Fitting a minibinder to a Xanthomonadaceae flavoprotein

The surface this binder covers, on a flavoprotein from Xanthomonadaceae, is mostly helical, with loops and short stretches of strand alongside. The 66-residue minibinder lies across it with two helices.

The target sequence: MNKIVLGVCGSLASTAVPGYVLVLKTKFKDAEIMVLLTKSARYFLAPGALAHLPGVSVIDVAKYYHSEDQSRTNHADVVKNCDLFLVLPATANFLGKAANGIADDLLSTCFLAYAAPKLIFPAMNADMLKSRYVQKNIQTLRSFGERVVLGGEGFSVSSGEIGPGAMPDVRTVLANVDMFIRDGANKS

The starting binder: MKDDIELIYKAWFLNLKEVVKEYLKSGYNDEEERKKMRKFLEHNKRTFEESIEFYEELIREQEEEQ

Predicted complex (target, then binder):
Amino acid sequence: MNKIVLGVCGSLASTAVPGYVLVLKTKFKDAEIMVLLTKSARYFLAPGALAHLPGVSVIDVAKYYHSEDQSRTNHADVVKNCDLFLVLPATANFLGKAANGIADDLLSTCFLAYAAPKLIFPAMNADMLKSRYVQKNIQTLRSFGERVVLGGEGFSVSSGEIGPGAMPDVRTVLANVDMFIRDGANKS
Amino acid sequence: MKDDIELIYKAWFLNLKEVVKEYLKSGYNDEEERKKMRKFLEHNKRTFEESIEFYEELIREQEEEQ
Repeated sequence: MNKIVLGVCGSLASTAVPGYVLVLKTKFKDAEIMVLLTKSARYFLAPGALAHLPGVSVIDVAKYYHSEDQSRTNHADVVKNCDLFLVLPATANFLGKAANGIADDLLSTCFLAYAAPKLIFPAMNADMLKSRYVQKNIQTLRSFGERVVLGGEGFSVSSGEIGPGAMPDVRTVLANVDMFIRDGANKS
Repeated sequence: MKDDIELIYKAWFLNLKEVVKEYLKSGYNDEEERKKMRKFLEHNKRTFEESIEFYEELIREQEEEQ
């Protein structure tokens, strides 16, 4: 495991990501973790918060978004030699873009450019998750070979309520990463 | 290992500080929003503590494999 790309979308759930990064880096000591923050994610996860962690780099879309050619060059470097691409949390907005081939930022461009299966952890309130539109987008992504992992019952950061649609806890995320890697290794 | 814990506590604190700062700047600070912010902070603390517990478990397992 040399390189992990971690996409982070804008949600109150994104405030929990530093602990998830610690656990990922501890599990995969030799891997570099490249964190891609969407524009909205920076309101919930300060790029500087992770900059002190060894083996972790953060790409703040706001710093790169001033050049249209930059996204094409940067996305090739991002996906090059990537062994694991995951999105944690993935918003309803991200799921819609990914399912429909929209590449309007660095994360969505990298997602489309990375040919291997990707691991997606949605987070949204229960009503959004249950909607026909979100469910259709999840099924579409799964039909393309992506692995979409839903959290069980848990605290919904956006609504302040317990219910489906919460970001999966750190143990569930790591268990699914382990299974995802083993499934790929066993087929080889 | 000890340095990783210190760094992640710094990361968590800096991140939470920024979220609270944006909340205070919003000017949209009625009692219902305060209740939501308190619940968020309680949940965030619990989630962070769970991440630290899992980290410590992973480190212990790795040391025992030595």

Every structure here is predicted and every outcome comes from comparing computed interface scores, so nothing is measured. Each variant makes one or more swaps in the template, meaning the best binder so far.

What happens when the second helix takes His43 to Phe and Thr47 to Val? The variant is predicted to bind more tightly and becomes the template. His43 lay against the target's Phe155, whereas Phe43 meets Ala13, Ala16 and Met167. Thr47 only grazed the target's Ala16 and Tyr20, while Val47 settles against both and against Gly19. Nonpolar side chains plausibly suit this patch, though the binder also shifts, and neither swap can take the credit alone.

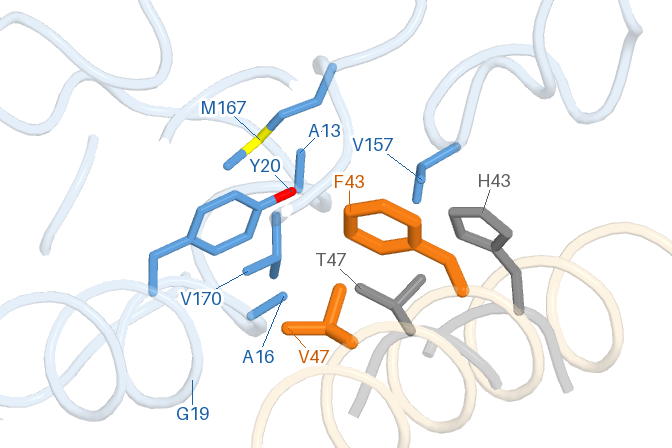
His43 to Phe and Thr47 to Val, with old side chains in gray, new ones in orange, and target residues including Ala16, Tyr20 and Met167 in blue. Each close-up shows one of several predicted models, with close polar atoms joined by dashes; the discussion ignores those that don't recur across predictions.

What about one more carbon, with Val47 to Leu? Predicted binding falls sharply, so valine stays. Val47 fits against the target's Ala16, Gly19 and Tyr20, but with leucine the binder has no reliable placement. Both residues are hydrophobic, which suggests that the longer, differently branched leucine lacks room.

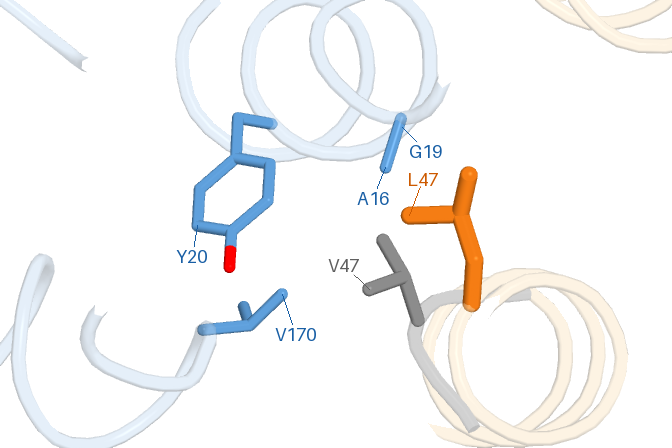
Val47 to Leu beside the target's Ala16, Gly19, Tyr20 and Val170.

How do Tyr9 to Leu, Phe43 to Arg, Ser51 to Met and Phe54 to Leu fare together? They are far inferior by the score and are dropped. In the template, Tyr9 touches the target's Leu22, Ser51 skims Gly19, and Phe54 covers Val23 and its neighbors. The new contacts cannot be trusted. Putting charged arginine into the nonpolar site of Phe43 is a likely cost, but any of the four swaps could contribute.

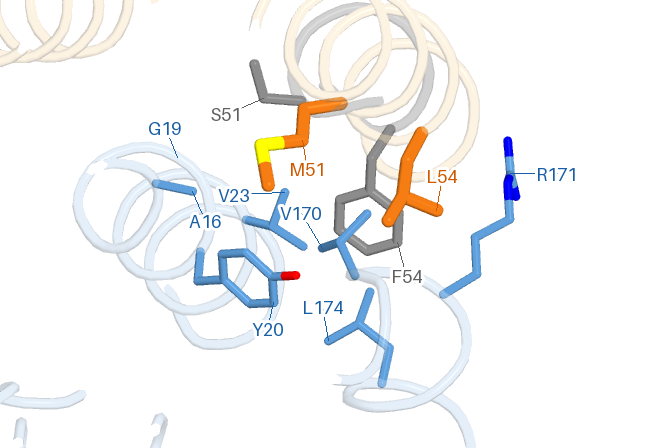
Phe54 to Leu and Ser51 to Met near the target's Gly19, Val23 and Leu174.

Do Val19 to Ala and Glu53 to Phe help or hurt? The pair is predicted to diminish binding greatly, and the template stands. Val19 rests on the target's Thr15 and Phe44, and Glu53 forms a salt bridge with its Arg171. No dependable arrangement emerges for the variant, but alanine offers less surface and phenylalanine cannot form that bridge.

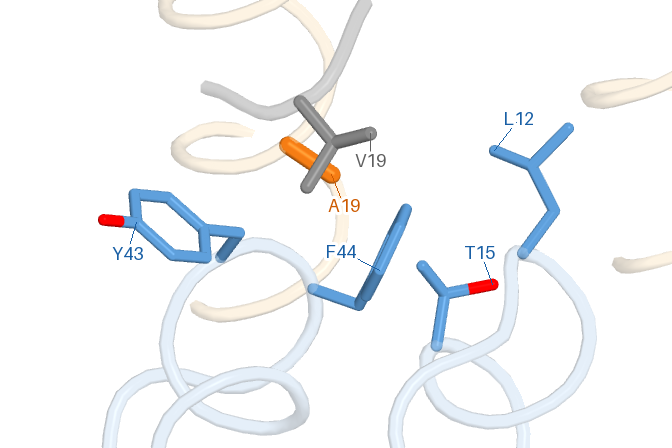
Val19 to Ala with the target's Leu12, Thr15, Tyr43 and Phe44.

What follows from Phe40 to Tyr with Val47 to Gly? This variant is predicted to bind much more weakly and is set aside. Its position on the target is uncertain. Tyrosine adds a hydroxyl to a ring that lay on the target's Leu12 and Thr15, while glycine removes the side chain facing Ala16 and Tyr20 and may loosen the binder's helix.

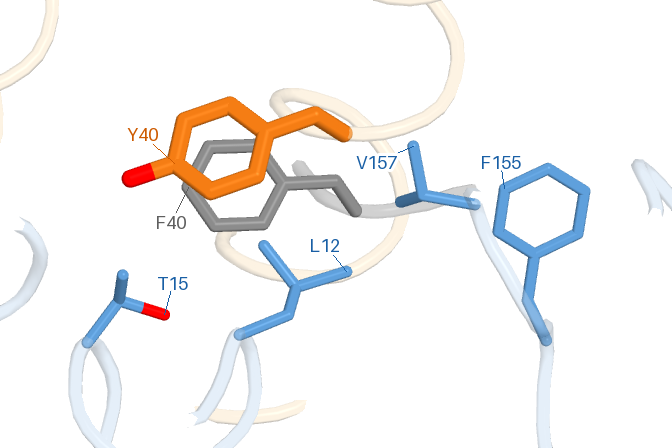
Phe40 to Tyr near the target's Leu12, Thr15, Phe155 and Val157.

And if Trp12 to Ser accompanies Phe40 to Met? The result is far inferior by the score, and the template is unchanged. Trp12 hydrogen-bonds to the backbone of the target's Thr15 and spreads over Ala16, Pro18 and Gly19, whereas serine scarcely reaches Pro18. Met40 keeps the contacts with the target's Leu12 and Thr15, so losing tryptophan is the likelier cause.

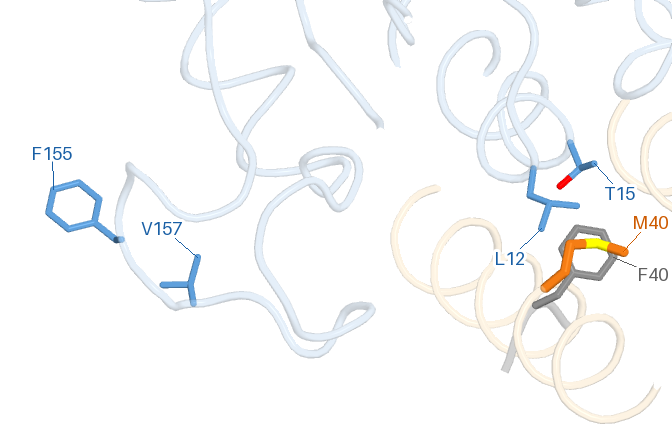
Phe40 to Met near the target's Leu12, Thr15, Phe155 and Val157.

What does Phe54 to Ile do alone? It is predicted to boost binding and joins the template. The ring touched the target's Val23, Thr26, Lys27 and Leu174; isoleucine keeps Val23 and turns toward Val170 and Arg171. The binder's Glu57 also gains a salt bridge to that arginine. A more compact hydrophobic side chain may let this part of the helix seat better.

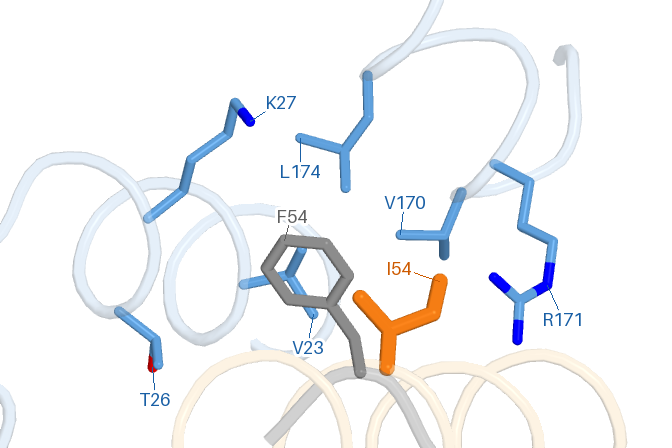
Phe54 to Ile among the target's Val23, Thr26, Val170 and Arg171.

Does reversing a charge with Glu22 to Lys matter? Predicted binding is about the same, so the swap is not kept. Glu22 had no lasting contact, while lysine lies against the target's Tyr43 and hydrogen-bonds to its backbone. Such a bond may do little more than replace one with water.

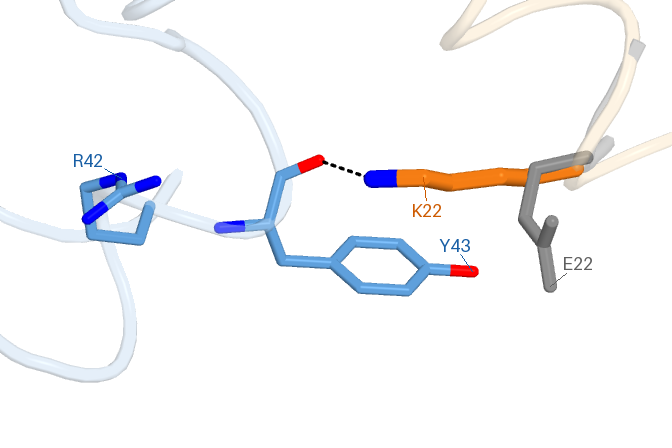
Glu22 to Lys beside the target's Arg42 and Tyr43.

Where do Leu7 to Met, Ser51 to Pro and Leu58 to Asp lead? They are predicted to weaken binding greatly, and none is retained. Leu7 touched the target's His52, Ser51 its Gly19, and Leu58 its Thr26 and Lys27. The variant cannot be placed with confidence. Proline is a natural suspect because it interrupts a helix's backbone hydrogen bonds, although it is not tested alone.

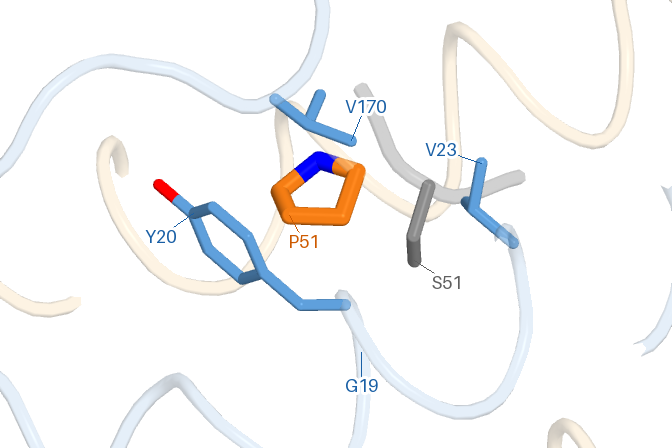
Ser51 to Pro with the target's Gly19, Tyr20, Val23 and Val170.

How about Phe40 to Thr with Ser51 to Asn? By the score this pair is far inferior, and it is discarded. With no credible model of the complex, only the old contacts offer clues. Threonine may be too short to cover the target's Leu12, Thr15 and Val157, and asparagine may crowd its Gly19.

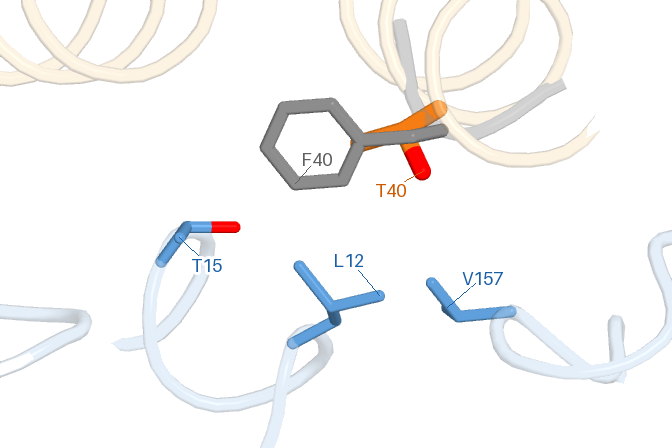
Phe40 to Thr beside the target's Leu12, Thr15 and Val157.

What comes of replacing two acids, Glu50 to Lys and Glu57 to Met? The variant is predicted to bind far more weakly, leaving the template as it is. Glu50 sat near the like charge of the target's Asp169 but hydrogen-bonded to the backbone of Val170 and Arg171. The binder now sits differently, with Lys50 on the target's Phe155 and Met57 making no consistent contact. Losing the salt bridge from Glu57 to Arg171 may contribute.

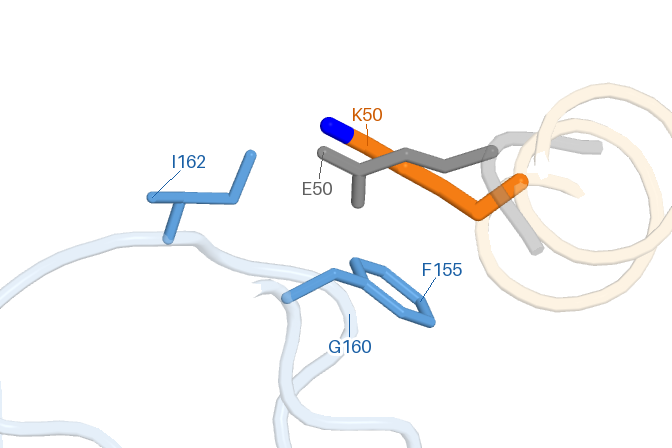
Glu50 to Lys with the target's Phe155, Gly160 and Ile162.

What is the net effect of Ala11 to Met, Leu58 to Asn and Gln62 to Asp? They are predicted to diminish binding and are left behind. Position 11 still touches the target's Ala49. Asp62 trades a hydrogen bond to the backbone of the target's Thr26 for a salt bridge with Lys29, while Asn58 keeps Thr26 but loses Lys27. The new bridge apparently does not repay what is lost.

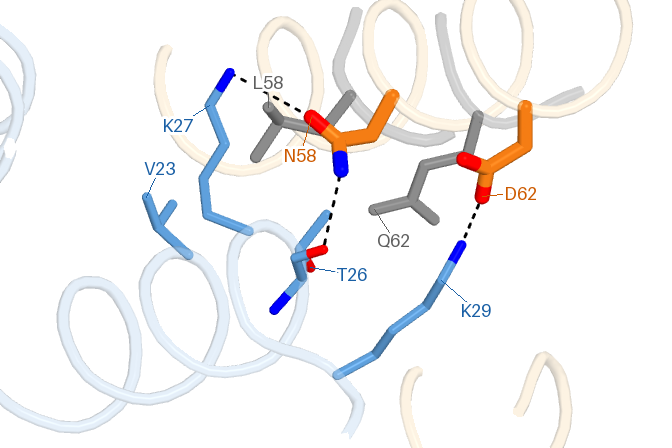
Leu58 to Asn and Gln62 to Asp near the target's Thr26, Lys27 and Lys29.

How does the binder respond to Asp4 to Ser, Leu7 to Lys, Ile8 to Phe and Phe40 to Met? It is superior by the score, and all four enter the template. Ile8 touched the target's His52 and Leu53, whereas Phe8 spans Pro18, Leu22 and Leu53. Positions 4 and 7 stay by the target's His52, and Met40 holds on to Leu12 and Thr15. The ring's wider hydrophobic reach is a plausible explanation, though no variant isolates it.

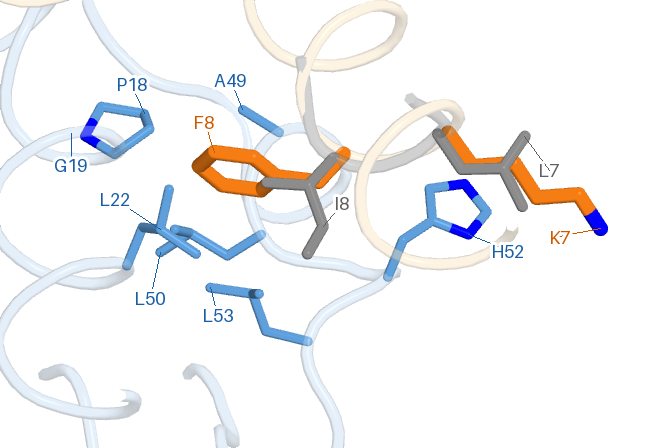
Ile8 to Phe and Leu7 to Lys with the target's Pro18, Leu22, His52 and Leu53.

What of Tyr23 to Leu, Asp30 to Ser and Glu50 to Ala? This variant is predicted to bind more tightly and takes over as the template. Ala50 gives up the glutamate's hydrogen bonds but still touches the target's Val170, and it puts no negative charge beside Asp169. Leu23 only brushes the target's Leu12, and Ser30, in the binder's loop, has no stable contact. Relief of repulsion may therefore explain the gain, though the other swaps could act indirectly.

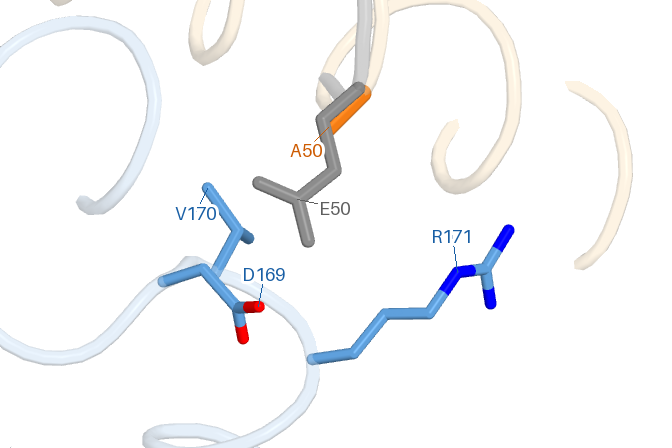
Glu50 to Ala beside the target's Asp169, Val170 and Arg171.

What do Ala11 to Met and Glu42 to Asp bring? The variant is roughly level by the score, and the template stays. Methionine touches the target's Ala49 just as alanine does, and neither acid at position 42 engages the target consistently.

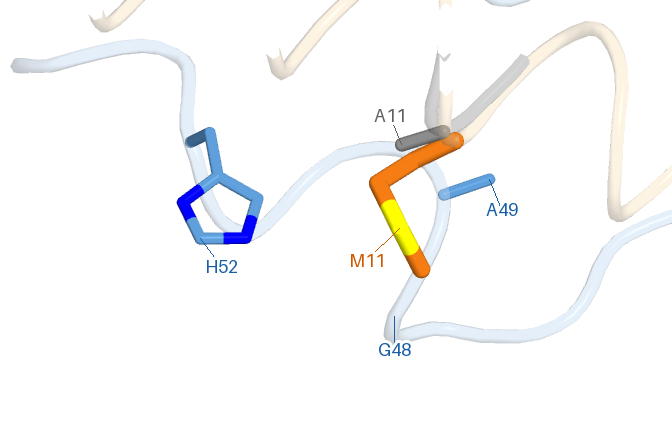
Ala11 to Met near the target's Gly48, Ala49 and His52.

The best design overall carries Ser4, Lys7, Phe8, Leu23, Ser30, Met40, Phe43, Val47, Ala50 and Ile54. It is predicted to bind far more tightly than the starting binder, with a confidently modelled interface.

Its sequence: MKDSIEKFYKAWFLNLKEVVKELLKSGYNSEEERKKMRKMLEFNKRVFEASIEIYEELIREQEEEQ

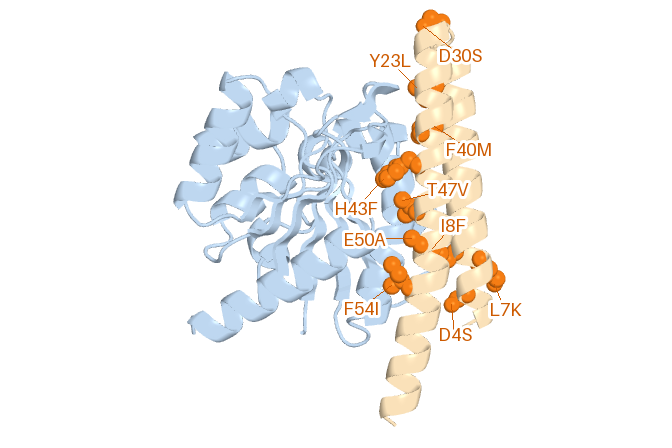
The final complex, with the target in pale blue, the binder in pale orange and side chains that differ from the start as orange spheres.

The predictions favor a binder with well-sized hydrophobic side chains on both helices. On the first, that means Phe8 over the target's Pro18, Leu22 and Leu53, Trp12 bonded to its Thr15 backbone, and Val19 against its Phe44. On the second, it means Met or Phe at 40 by the target's Leu12, Phe43 by its Ala13 and Met167, Val47 against its Ala16 and Tyr20, and Ile54 between its Val23 and Val170. Nearby, they favor small, neutral Ala50 by the target's Asp169, with Glu53 and Glu57 paired to its Arg171.

The clearest thing to avoid is leucine at binder position 47. Combined swaps also argue, less directly, against glycine there, arginine at 43, lysine at 50, proline or larger residues at 51, a short polar side chain at 58, and giving up Trp12.